User: A phenylalanine in a helix of my target, a BrnT family toxin from Acidobacteriota, sits just before a run of acidic residues. How does a nanobody engage that site?

The target is MKFTWDENKARKVKDEHKVEFDKIFDIFEDDFSLDIIDEKHSTPNETRFIIVGLTAEYGLIHLVYTMPSDEEIHFITARKAGKFYVEQYEENIRRT

The starting nanobody is QVQLQESGGGLVQAGESLRLSCAASGGTVIILSMGWFRQAPGKEREFVASINLLGKTGYAMDFVKGRFTISRDNSKNTLYLQMNSLKPEDTAVYYCAAARSWRVGRPEEEYDYWGQGTQVTVSS

Here is the predicted structure of the unmutated complex.
């Protein structure tokens, strides 16, 4: 599995959201993650995914990504999770 | 639409091995994990094992005796369950399931797609 992103976008996300893409790979190891298909922003040629999960560096992160292949995760944007997703994540923990 | 097709079930003697396969087709890009469940006659369907695209696995605690191994090939399109040292208690219909989530070890209601099942019968 490889992780990719647009470097200009990564710089913008770091500047605007204070999140560095290369410090959030552990989000995919979270056993309590929320995994959502972003139907609103998906196209027939590109499915957009959302994962909300815990990271060591930043706590709970909302990451938008695509998968050009089953061996590539391409990051689009990331930010600290908003209140709605924090509440959904906490509910997910209580259900287990 | 995602379709899952199990194969490899059959009748075996106690102590023998079987390998189940599950072929996934139709829009599989959204499948981030796959798993096996089983249902014995008169019982609820129960989790066996799951695996995600990063190779993380989850096993039911009752099966952690090292008899069963979940795997997938170099593509996410085919799932396997290697079942060794089979016992009569392993007799069940085995179901392949797929989810739009990276999580492993999930309850059955969190799986989005299901196969038709394959019968495994273990005689003493």
């Amino acid at each position: 599995m490889k992780f990719t992103w647009d470097e200009n976008k990564a710089r913008k996300v770091k500047d605007e959201h204070k999140v560095e893409f290369d410090k959030i790979f552990d989000i995919f190891e979270d056993d309590f993650s929320l995994d959502i298909i972003d139907e609103k922003h998906s196209t027939p040629n590109e499915t957009r995914f959302i994962i909300v999960g815990l990271t060591a560096e930043y706590g709970l992160i909302h990451l938008v990504y695509t998968m050009p292949s089953d061996e590539e995760i391409h990051f689009i944007t990331a930010r600290k999770a908003g209140k709605f997703y924090v509440e959904q994540y906490e509910e997910n923990i209580r259900r287990t | 639409q995602v379709q899952l097709q199990e194969s490899g079930g059959g009748l075996v003697q106690a102590g023998e091995s079987l390998r189940l396969s599950c072929a996934a087709s139709g829009g599989t890009v959204i499948i981030l994990s796959m798993g096996w469940f089983r249902q014995a006659p008169g019982k609820e369907r129960e989790f066996v094992a799951s695996i995600n695209l990063l190779g993380k696995t989850g096993y039911a605690m009752d099966f952690v005796k090292g008899r069963f191994t979940i795997s997938r090939d170099n593509s996410k399109n085919t799932l396997y369950l290697q079942m060794n040292s089979l016992k009569p208690e392993d007799t069940a219909v085995y179901y392949c399931a797929a989810a739009r989530s990276w999580r492993v070890g999930r309850p059955e209601e969190e799986y989005d797609y299901w196969g038709q099942g394959t019968q495994v019968t273990v005689s003493s």

Reply: That is target Phe28, contacted by the binder's Leu54 in CDR2 and Trp102 in CDR3. Numbering is sequential along each chain, with no antibody scheme. All structures and effects here come from a prediction model's assessment of the interface, and none is confirmed by experiment.

User: What do the binder substitutions V29T, L53V, W102Y and R103K do?

Reply: Val29 in CDR1 grazes target Phe49, and Leu53 rests on target Met67. Trp102 lies against target Phe28, Met67 and Ile73 and hydrogen-bonds to Tyr65 and Asp35, while Arg103 contacts target Asp31 and Phe32. Predicted affinity falls sharply, with no reliable placement of the binder. Tyrosine may fill the tryptophan's space poorly, though any of the four could be responsible.

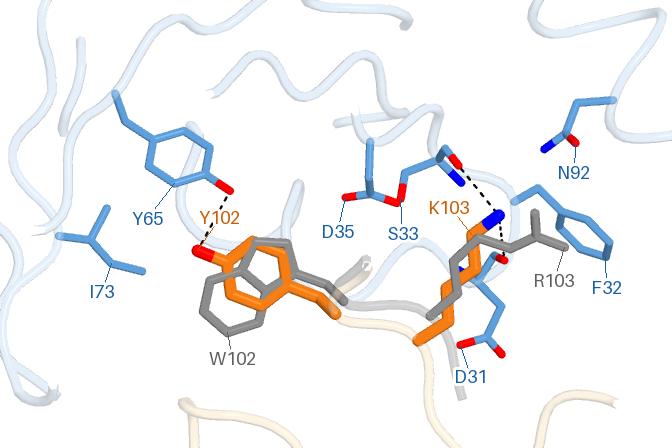
W102Y and R103K near target Asp31, Asp35 and Tyr65, with old side chains gray, new ones orange and target residues blue. Each close-up shows one of several predicted models, with close polar atoms joined by dashes; only those that persist from model to model count as bonds in the text.

User: And L32I with R100Y?

Reply: Leu32 in CDR1 touches target Phe49, and Arg100 in CDR3 skims target Asp35 and Ile37. The pair is predicted to be harmless, scoring about level with the start, which stays the current lead. Ile32 meets target Met67 and Tyr100 meets target Ile37, but Trp102 loses its backbone bond to Asp35. Gains and losses may cancel.

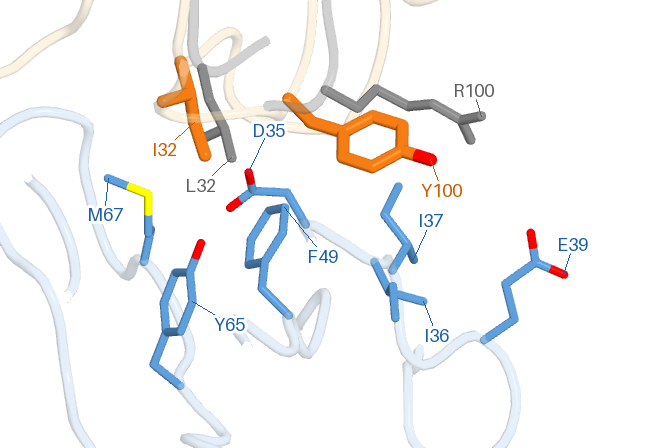
L32I and R100Y near target Ile37, Phe49 and Met67.

User: How about I30Y and S101G?

Reply: Ile30 sits against target Ile37, and Ser101 hydrogen-bonds to target Asp35. The variant scores below the lead. Tyr30 reaches target Thr47 and Phe49 instead, while glycine has no hydroxyl to offer Asp35. The new contacts apparently fail to repay the old ones.

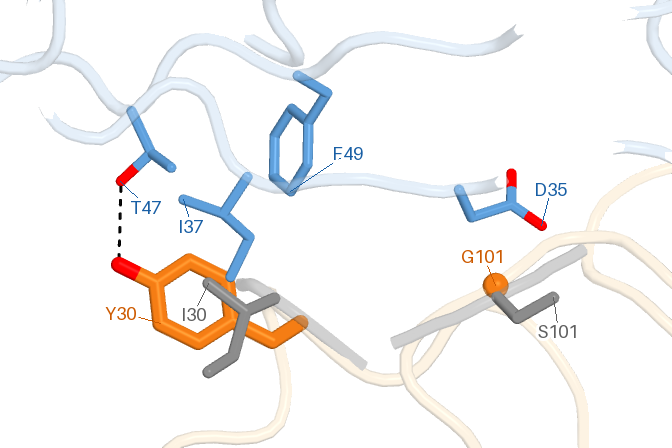
I30Y and S101G near target Asp35, Ile37, Thr47 and Phe49.

User: What about I30V, I31V, A99S and R100E?

Reply: Ile30 covers target Ile37, Arg100 brushes target Asp35, and Ile31 and Ala99 have no steady partner. The predicted effect is strongly negative, and the binding mode is uncertain. A glutamate near Asp35 could be repelled, and valine offers Ile37 less surface.

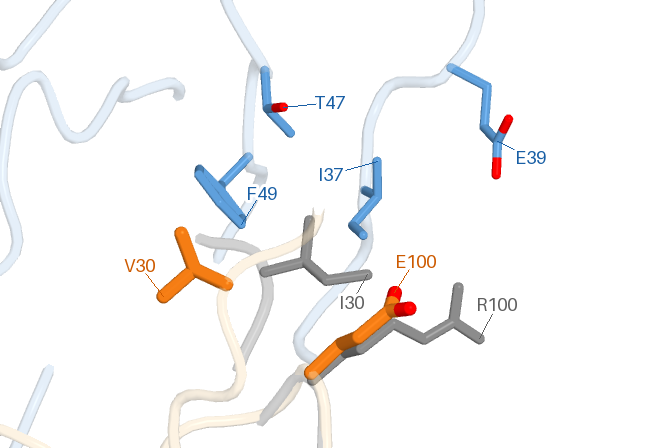
I30V and R100E near target Ile37, Glu39 and Phe49.

User: Suppose we take V29L and W102K.

Reply: Val29 is peripheral, whereas Trp102 lies among target Phe28, Met67 and Ile73. This is predicted to be very harmful, leaving no trustworthy complex. The likelier cause is a flexible, charged lysine replacing a broad ring in a nonpolar patch.

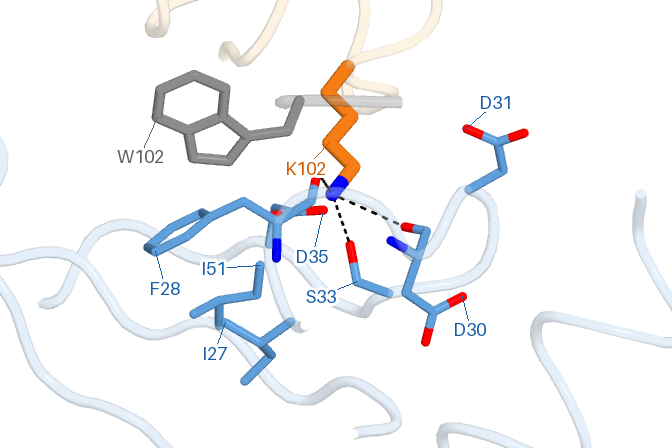
W102K near target Phe28, Asp35 and Ile51.

User: What happens with L53I, L54F and E110D?

Reply: Leu53 touches target Met67, Leu54 touches target Met1 and Phe28, and Glu110 in CDR3 has no lasting contact. The variant is far inferior by the score and finds no dependable position. CDR2 may fit poorly with different branching or a bulky ring.

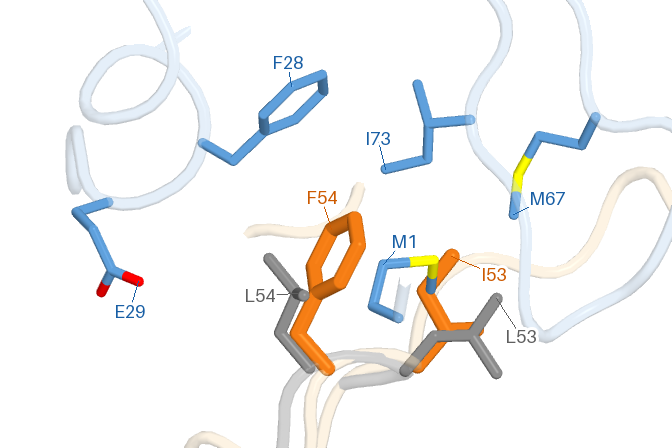
L54F and L53I near target Met1, Phe28 and Met67.

User: And L53K with R103N?

Reply: Leu53 leans on target Met67, while Arg103 lies along target Asp31 and Phe32, bonding to the Asp31 backbone. Predicted affinity rises, and this becomes the current lead. Lys53 forms a salt bridge with target Asp70, and Asn103 hydrogen-bonds to the side chain and backbone of target Ser33. Both plausibly suit these polar loops, so the credit cannot be divided.

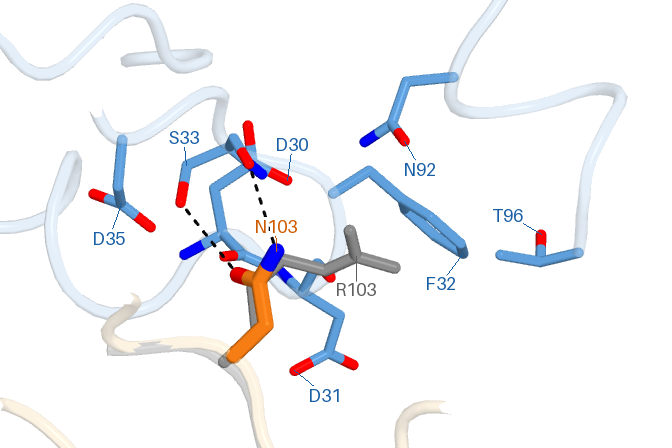
R103N near target Asp31, Phe32 and Ser33.

User: From there, what do K56H, R100Y, N103K and R106Y do?

Reply: Lys56 in CDR2 pairs with target Asp31 and bonds to the Glu29 backbone. Arg100 now touches target Ile37, Asn103 holds target Ser33, and Arg106 grazes target Asn92. The set scores far below the lead, without a credible docked structure. R100Y was tolerated earlier, so the loss of the Lys56 salt bridge or the Asn103 bonds is more suspect.

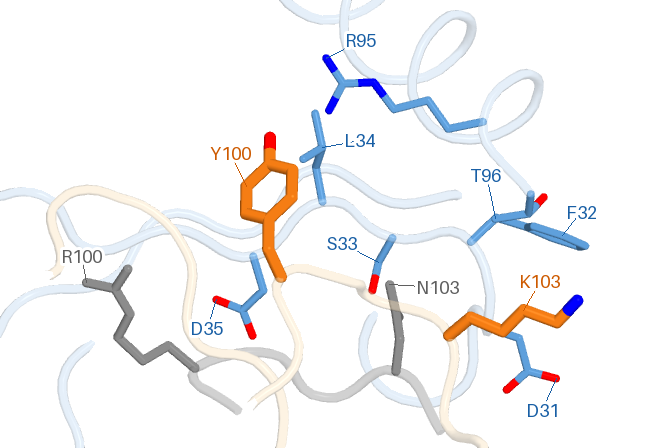
N103K and R100Y near target Asp31, Ser33 and Asp35.

User: What about L32F, R100L and N103R?

Reply: The old residues contact target Phe49, Ile37 and Ser33, respectively. Predicted affinity falls steeply. Phe32 of the binder adds target Met67, and Arg103 bonds to target Asn92, but the Ser33 bonds vanish and both Ile30 and position 100 let go of Ile37. Those losses may outweigh the additions.

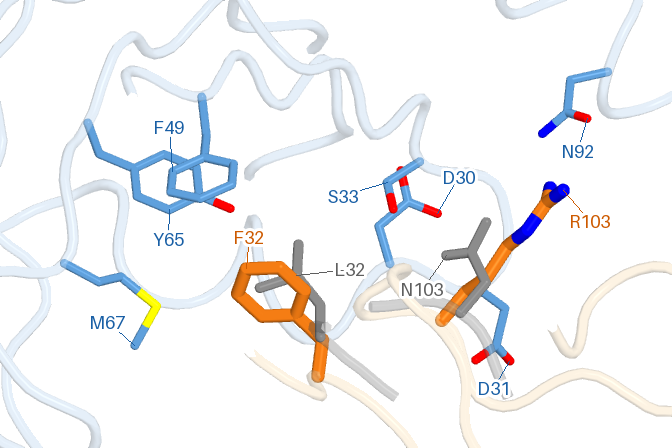
N103R and L32F near target Asp31, Phe49, Met67 and Asn92.

User: How do L54I, S101T, N103R and P107R fare?

Reply: Leu54 touches target Met1 and Phe28, Ser101 bonds to target Asp35, Asn103 bonds to target Ser33, and Pro107 has no regular partner. The combination is predicted to be helpful and becomes the current lead. Ile54 adds target Glu29, Thr101 keeps the Asp35 bond, and Arg107 just reaches target Arg95. Arg103 now bonds to the Ser33 backbone and forms a salt bridge with Asp35. The binder's Asn52 and Asn77 also gain bonds to the target's Phe28 backbone and Asp70. Since N103R was in the previous trial too, its value probably depends on its neighbors.

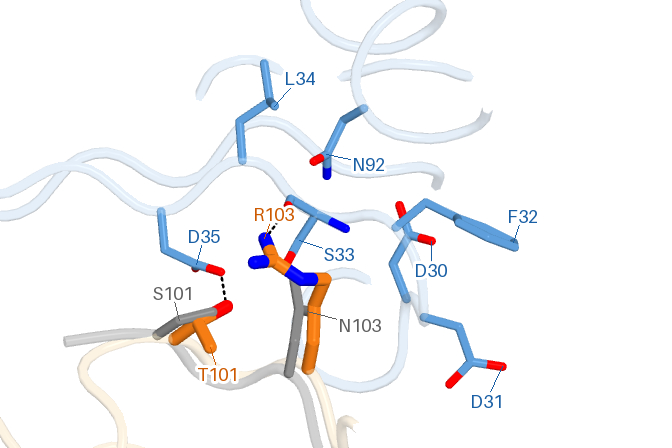
N103R and S101T near target Asp31, Ser33 and Asp35.

User: And I30P, L32I, I54L and R103H?

Reply: Ile30 spans target Ile37 and Phe49, Leu32 skims target Tyr65 and Met67, Ile54 covers target Phe28, and Arg103 pairs with target Asp35. The predicted effect is heavily negative. Leu54 still touches Phe28 and Ile32 meets Met67, but Pro30 leaves Ile37, His103 lacks the salt bridge, and Thr101 loses its bond. A weaker hold on Asp35 is a plausible cause.

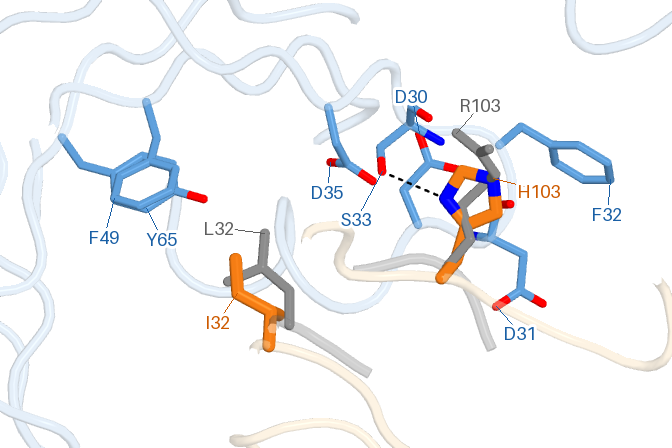
R103H and L32I near target Asp31, Ser33, Asp35 and Phe49.

User: What about K56R and R103Q?

Reply: Lys56 and Arg103 form salt bridges with target Asp31 and Asp35, respectively. By the score, the variant is greatly inferior. Arg56 keeps its bridge but loses the bond to the target's Glu29 backbone, and Asn52 releases the Phe28 backbone. Neutral Gln103 bonds to the backbone of target Asp31 and Ser33 but gives up Asp35. Either substitution could account for the drop.

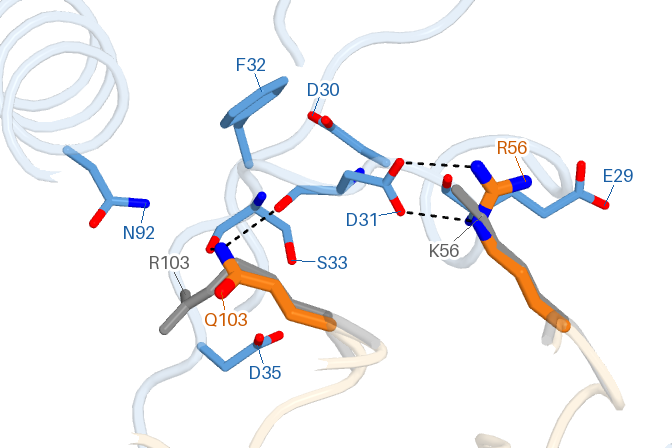
R103Q and K56R near target Glu29, Asp31 and Asp35.

User: Suppose we take V29W, N52G, R100L and R103K.

Reply: Val29 and Arg100 make only glancing contacts, Asn52 bonds to the target's Phe28 backbone, and Arg103 engages target Ser33 and Asp35. Predicted affinity falls a long way, and no convincing arrangement emerges. Glycine removes a bonding side chain, and lysine may not reproduce arginine's spread of hydrogen bonds.

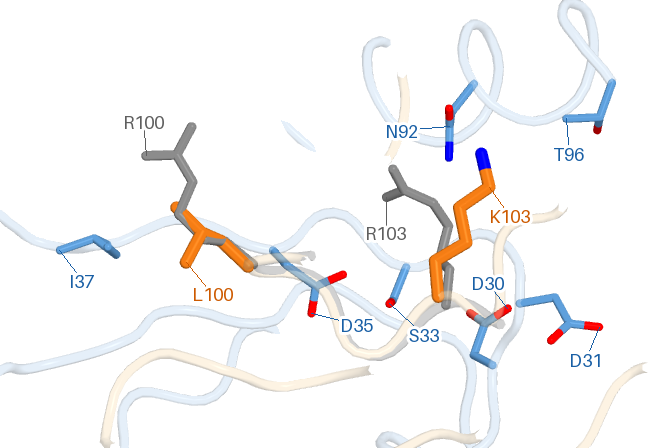
R103K and R100L near target Ser33, Asp35 and Ile37.

User: What do I54M, K56T, T101S and R103V do?

Reply: Ile54 rests on target Phe28, Lys56 pairs with target Asp31, and Thr101 and Arg103 share target Asp35. This is predicted to be severely harmful, with the placement unresolved. Removing both positive charges from this acidic stretch is the likeliest explanation, since serine served at 101 in earlier leads.

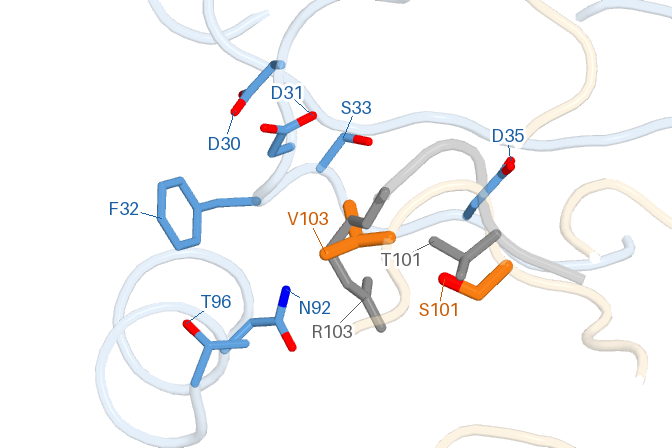
R103V and T101S near target Asp31, Ser33 and Asp35.

User: And V29I with I30W?

Reply: Val29 lightly touches target Met67 and Asp70, among others, and Ile30 lies on target Ile37 and Phe49. The pair scores far below the lead. The binder shifts: Ile29 has no steady contact, Trp30 lands on target Met67, Ser69 and Asp70, and Lys53 trades Asp70 for Asp35. Tryptophan may be too large for isoleucine's spot.

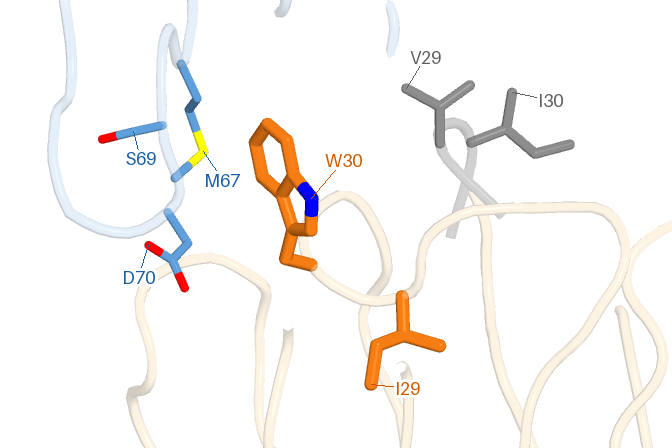
I30W and V29I near target Met67, Ser69 and Asp70.

User: How about V29W, K56D and T101V?

Reply: Val29 grazes target Asp70, Lys56 pairs with target Asp31, and Thr101 bonds to target Asp35. The predicted effect is very negative, and the modelled complex is unreliable. Asp56 would bring like charges together, and valine keeps threonine's shape without its hydroxyl, so either could contribute.

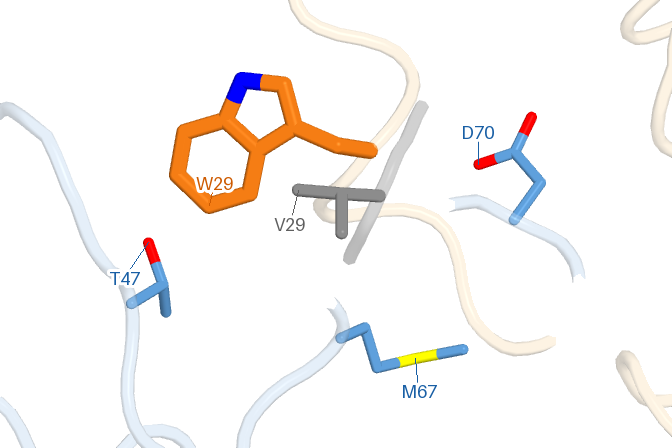
V29W near target Thr47, Met67 and Asp70.

User: What happens with I54L, W102Y and R103Q?

Reply: Ile54 and Trp102 both contact target Phe28, with Trp102 also against target Ile51 and Ile73, and Arg103 pairs with target Asp35. The variant is much inferior by the score, with no well-defined docking. Leucine was at 54 in earlier leads, so suspicion falls on the smaller ring and the lost charge.

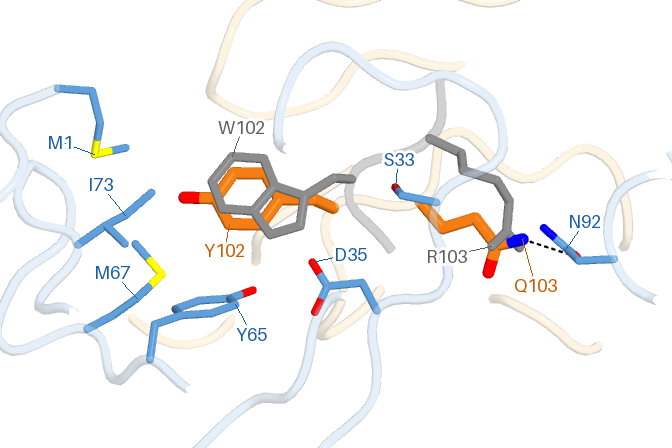
W102Y and R103Q near target Asp35, Tyr65 and Ile73.

User: And V29R, L32Q and T101S?

Reply: Val29 brushes target Met67 and Asp70, Leu32 skims target Tyr65 and Met67, and Thr101 bonds to target Asp35. The variant scores above the current lead and replaces it. Arg29 forms a salt bridge with Asp70, bonds to the backbone of target Met67 and Pro68, and lies along Ser69. Gln32 stays marginal and Ser101 keeps its bond, so the arginine probably drives the gain, though it is not tested alone.

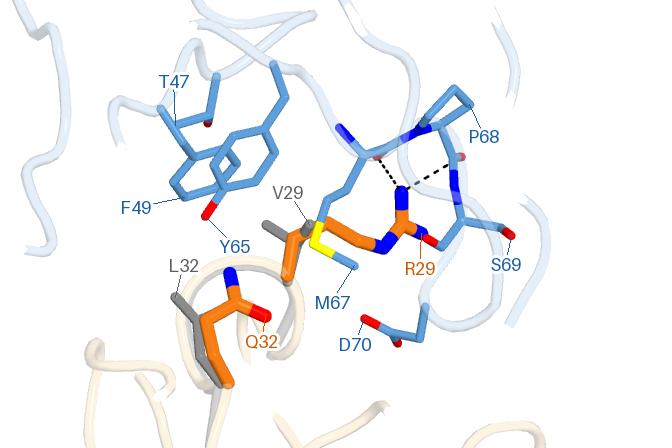
V29R and L32Q near target Met67, Pro68 and Asp70.

User: What about R100I and S101D?

Reply: Arg100 just reaches target Asp35 and Ile37, and Ser101 bonds to Asp35. Predicted affinity falls drastically, and the binder's position is in doubt. Replacing a hydrogen-bond donor with a carboxylate beside Asp35 probably causes repulsion, compounded by the loss of arginine's charge.

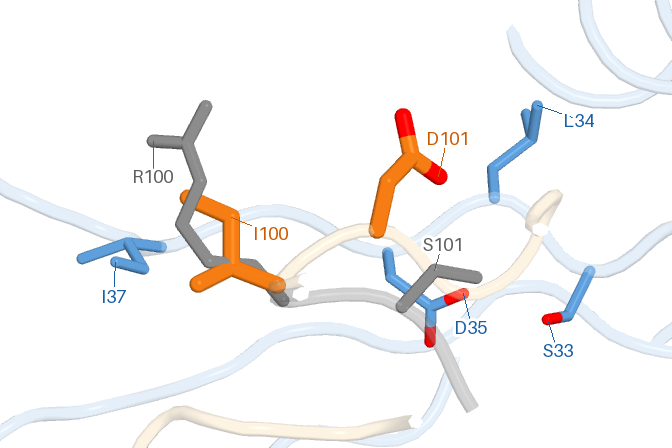
S101D and R100I near target Asp35 and Ile37.

User: Which design is best overall, and what does this target want?

Reply: The best carries V29R, L32Q, L53K, L54I and P107R. It scores far above the start and has a confidently predicted interface.

Its sequence is QVQLQESGGGLVQAGESLRLSCAASGGTRIIQSMGWFRQAPGKEREFVASINKIGKTGYAMDFVKGRFTISRDNSKNTLYLQMNSLKPEDTAVYYCAAARSWRVGRREEEYDYWGQGTQVTVSS

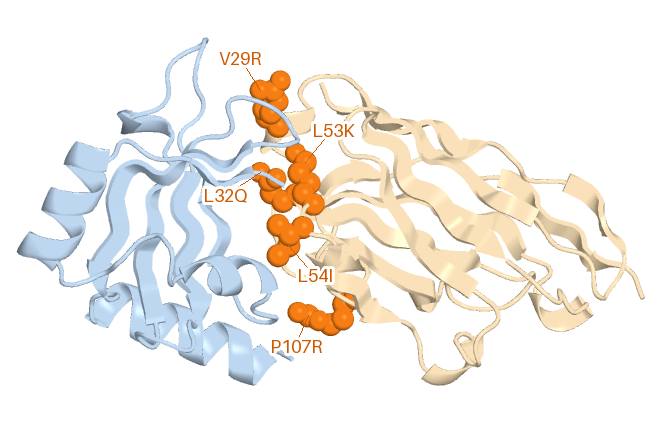
The final complex, with the target pale blue, the binder pale orange and side chains that differ from the start as orange spheres.

The predictions favor a nonpolar center ringed by positive charges and hydrogen-bond donors. At the center, they favor Trp102 against target Phe28, Ile51 and Ile73, isoleucine or leucine at 54 by target Met1 and Phe28, and Ile30 on target Ile37 and Phe49. Around it, they favor Arg29 and Lys53 at target Asp70, Lys56 at target Asp31, and Asn52 at the Phe28 backbone. Target Asp35 is best served by serine or threonine at 101 together with Arg103, although asparagine at 103 also features in one lead.

They disfavor acidic residues at 56, 100 and 101, losing the hydroxyl at 101, replacing Trp102, and bulky rings at 30 or 54. Every trial combines substitutions, so each preference for a single position remains an inference.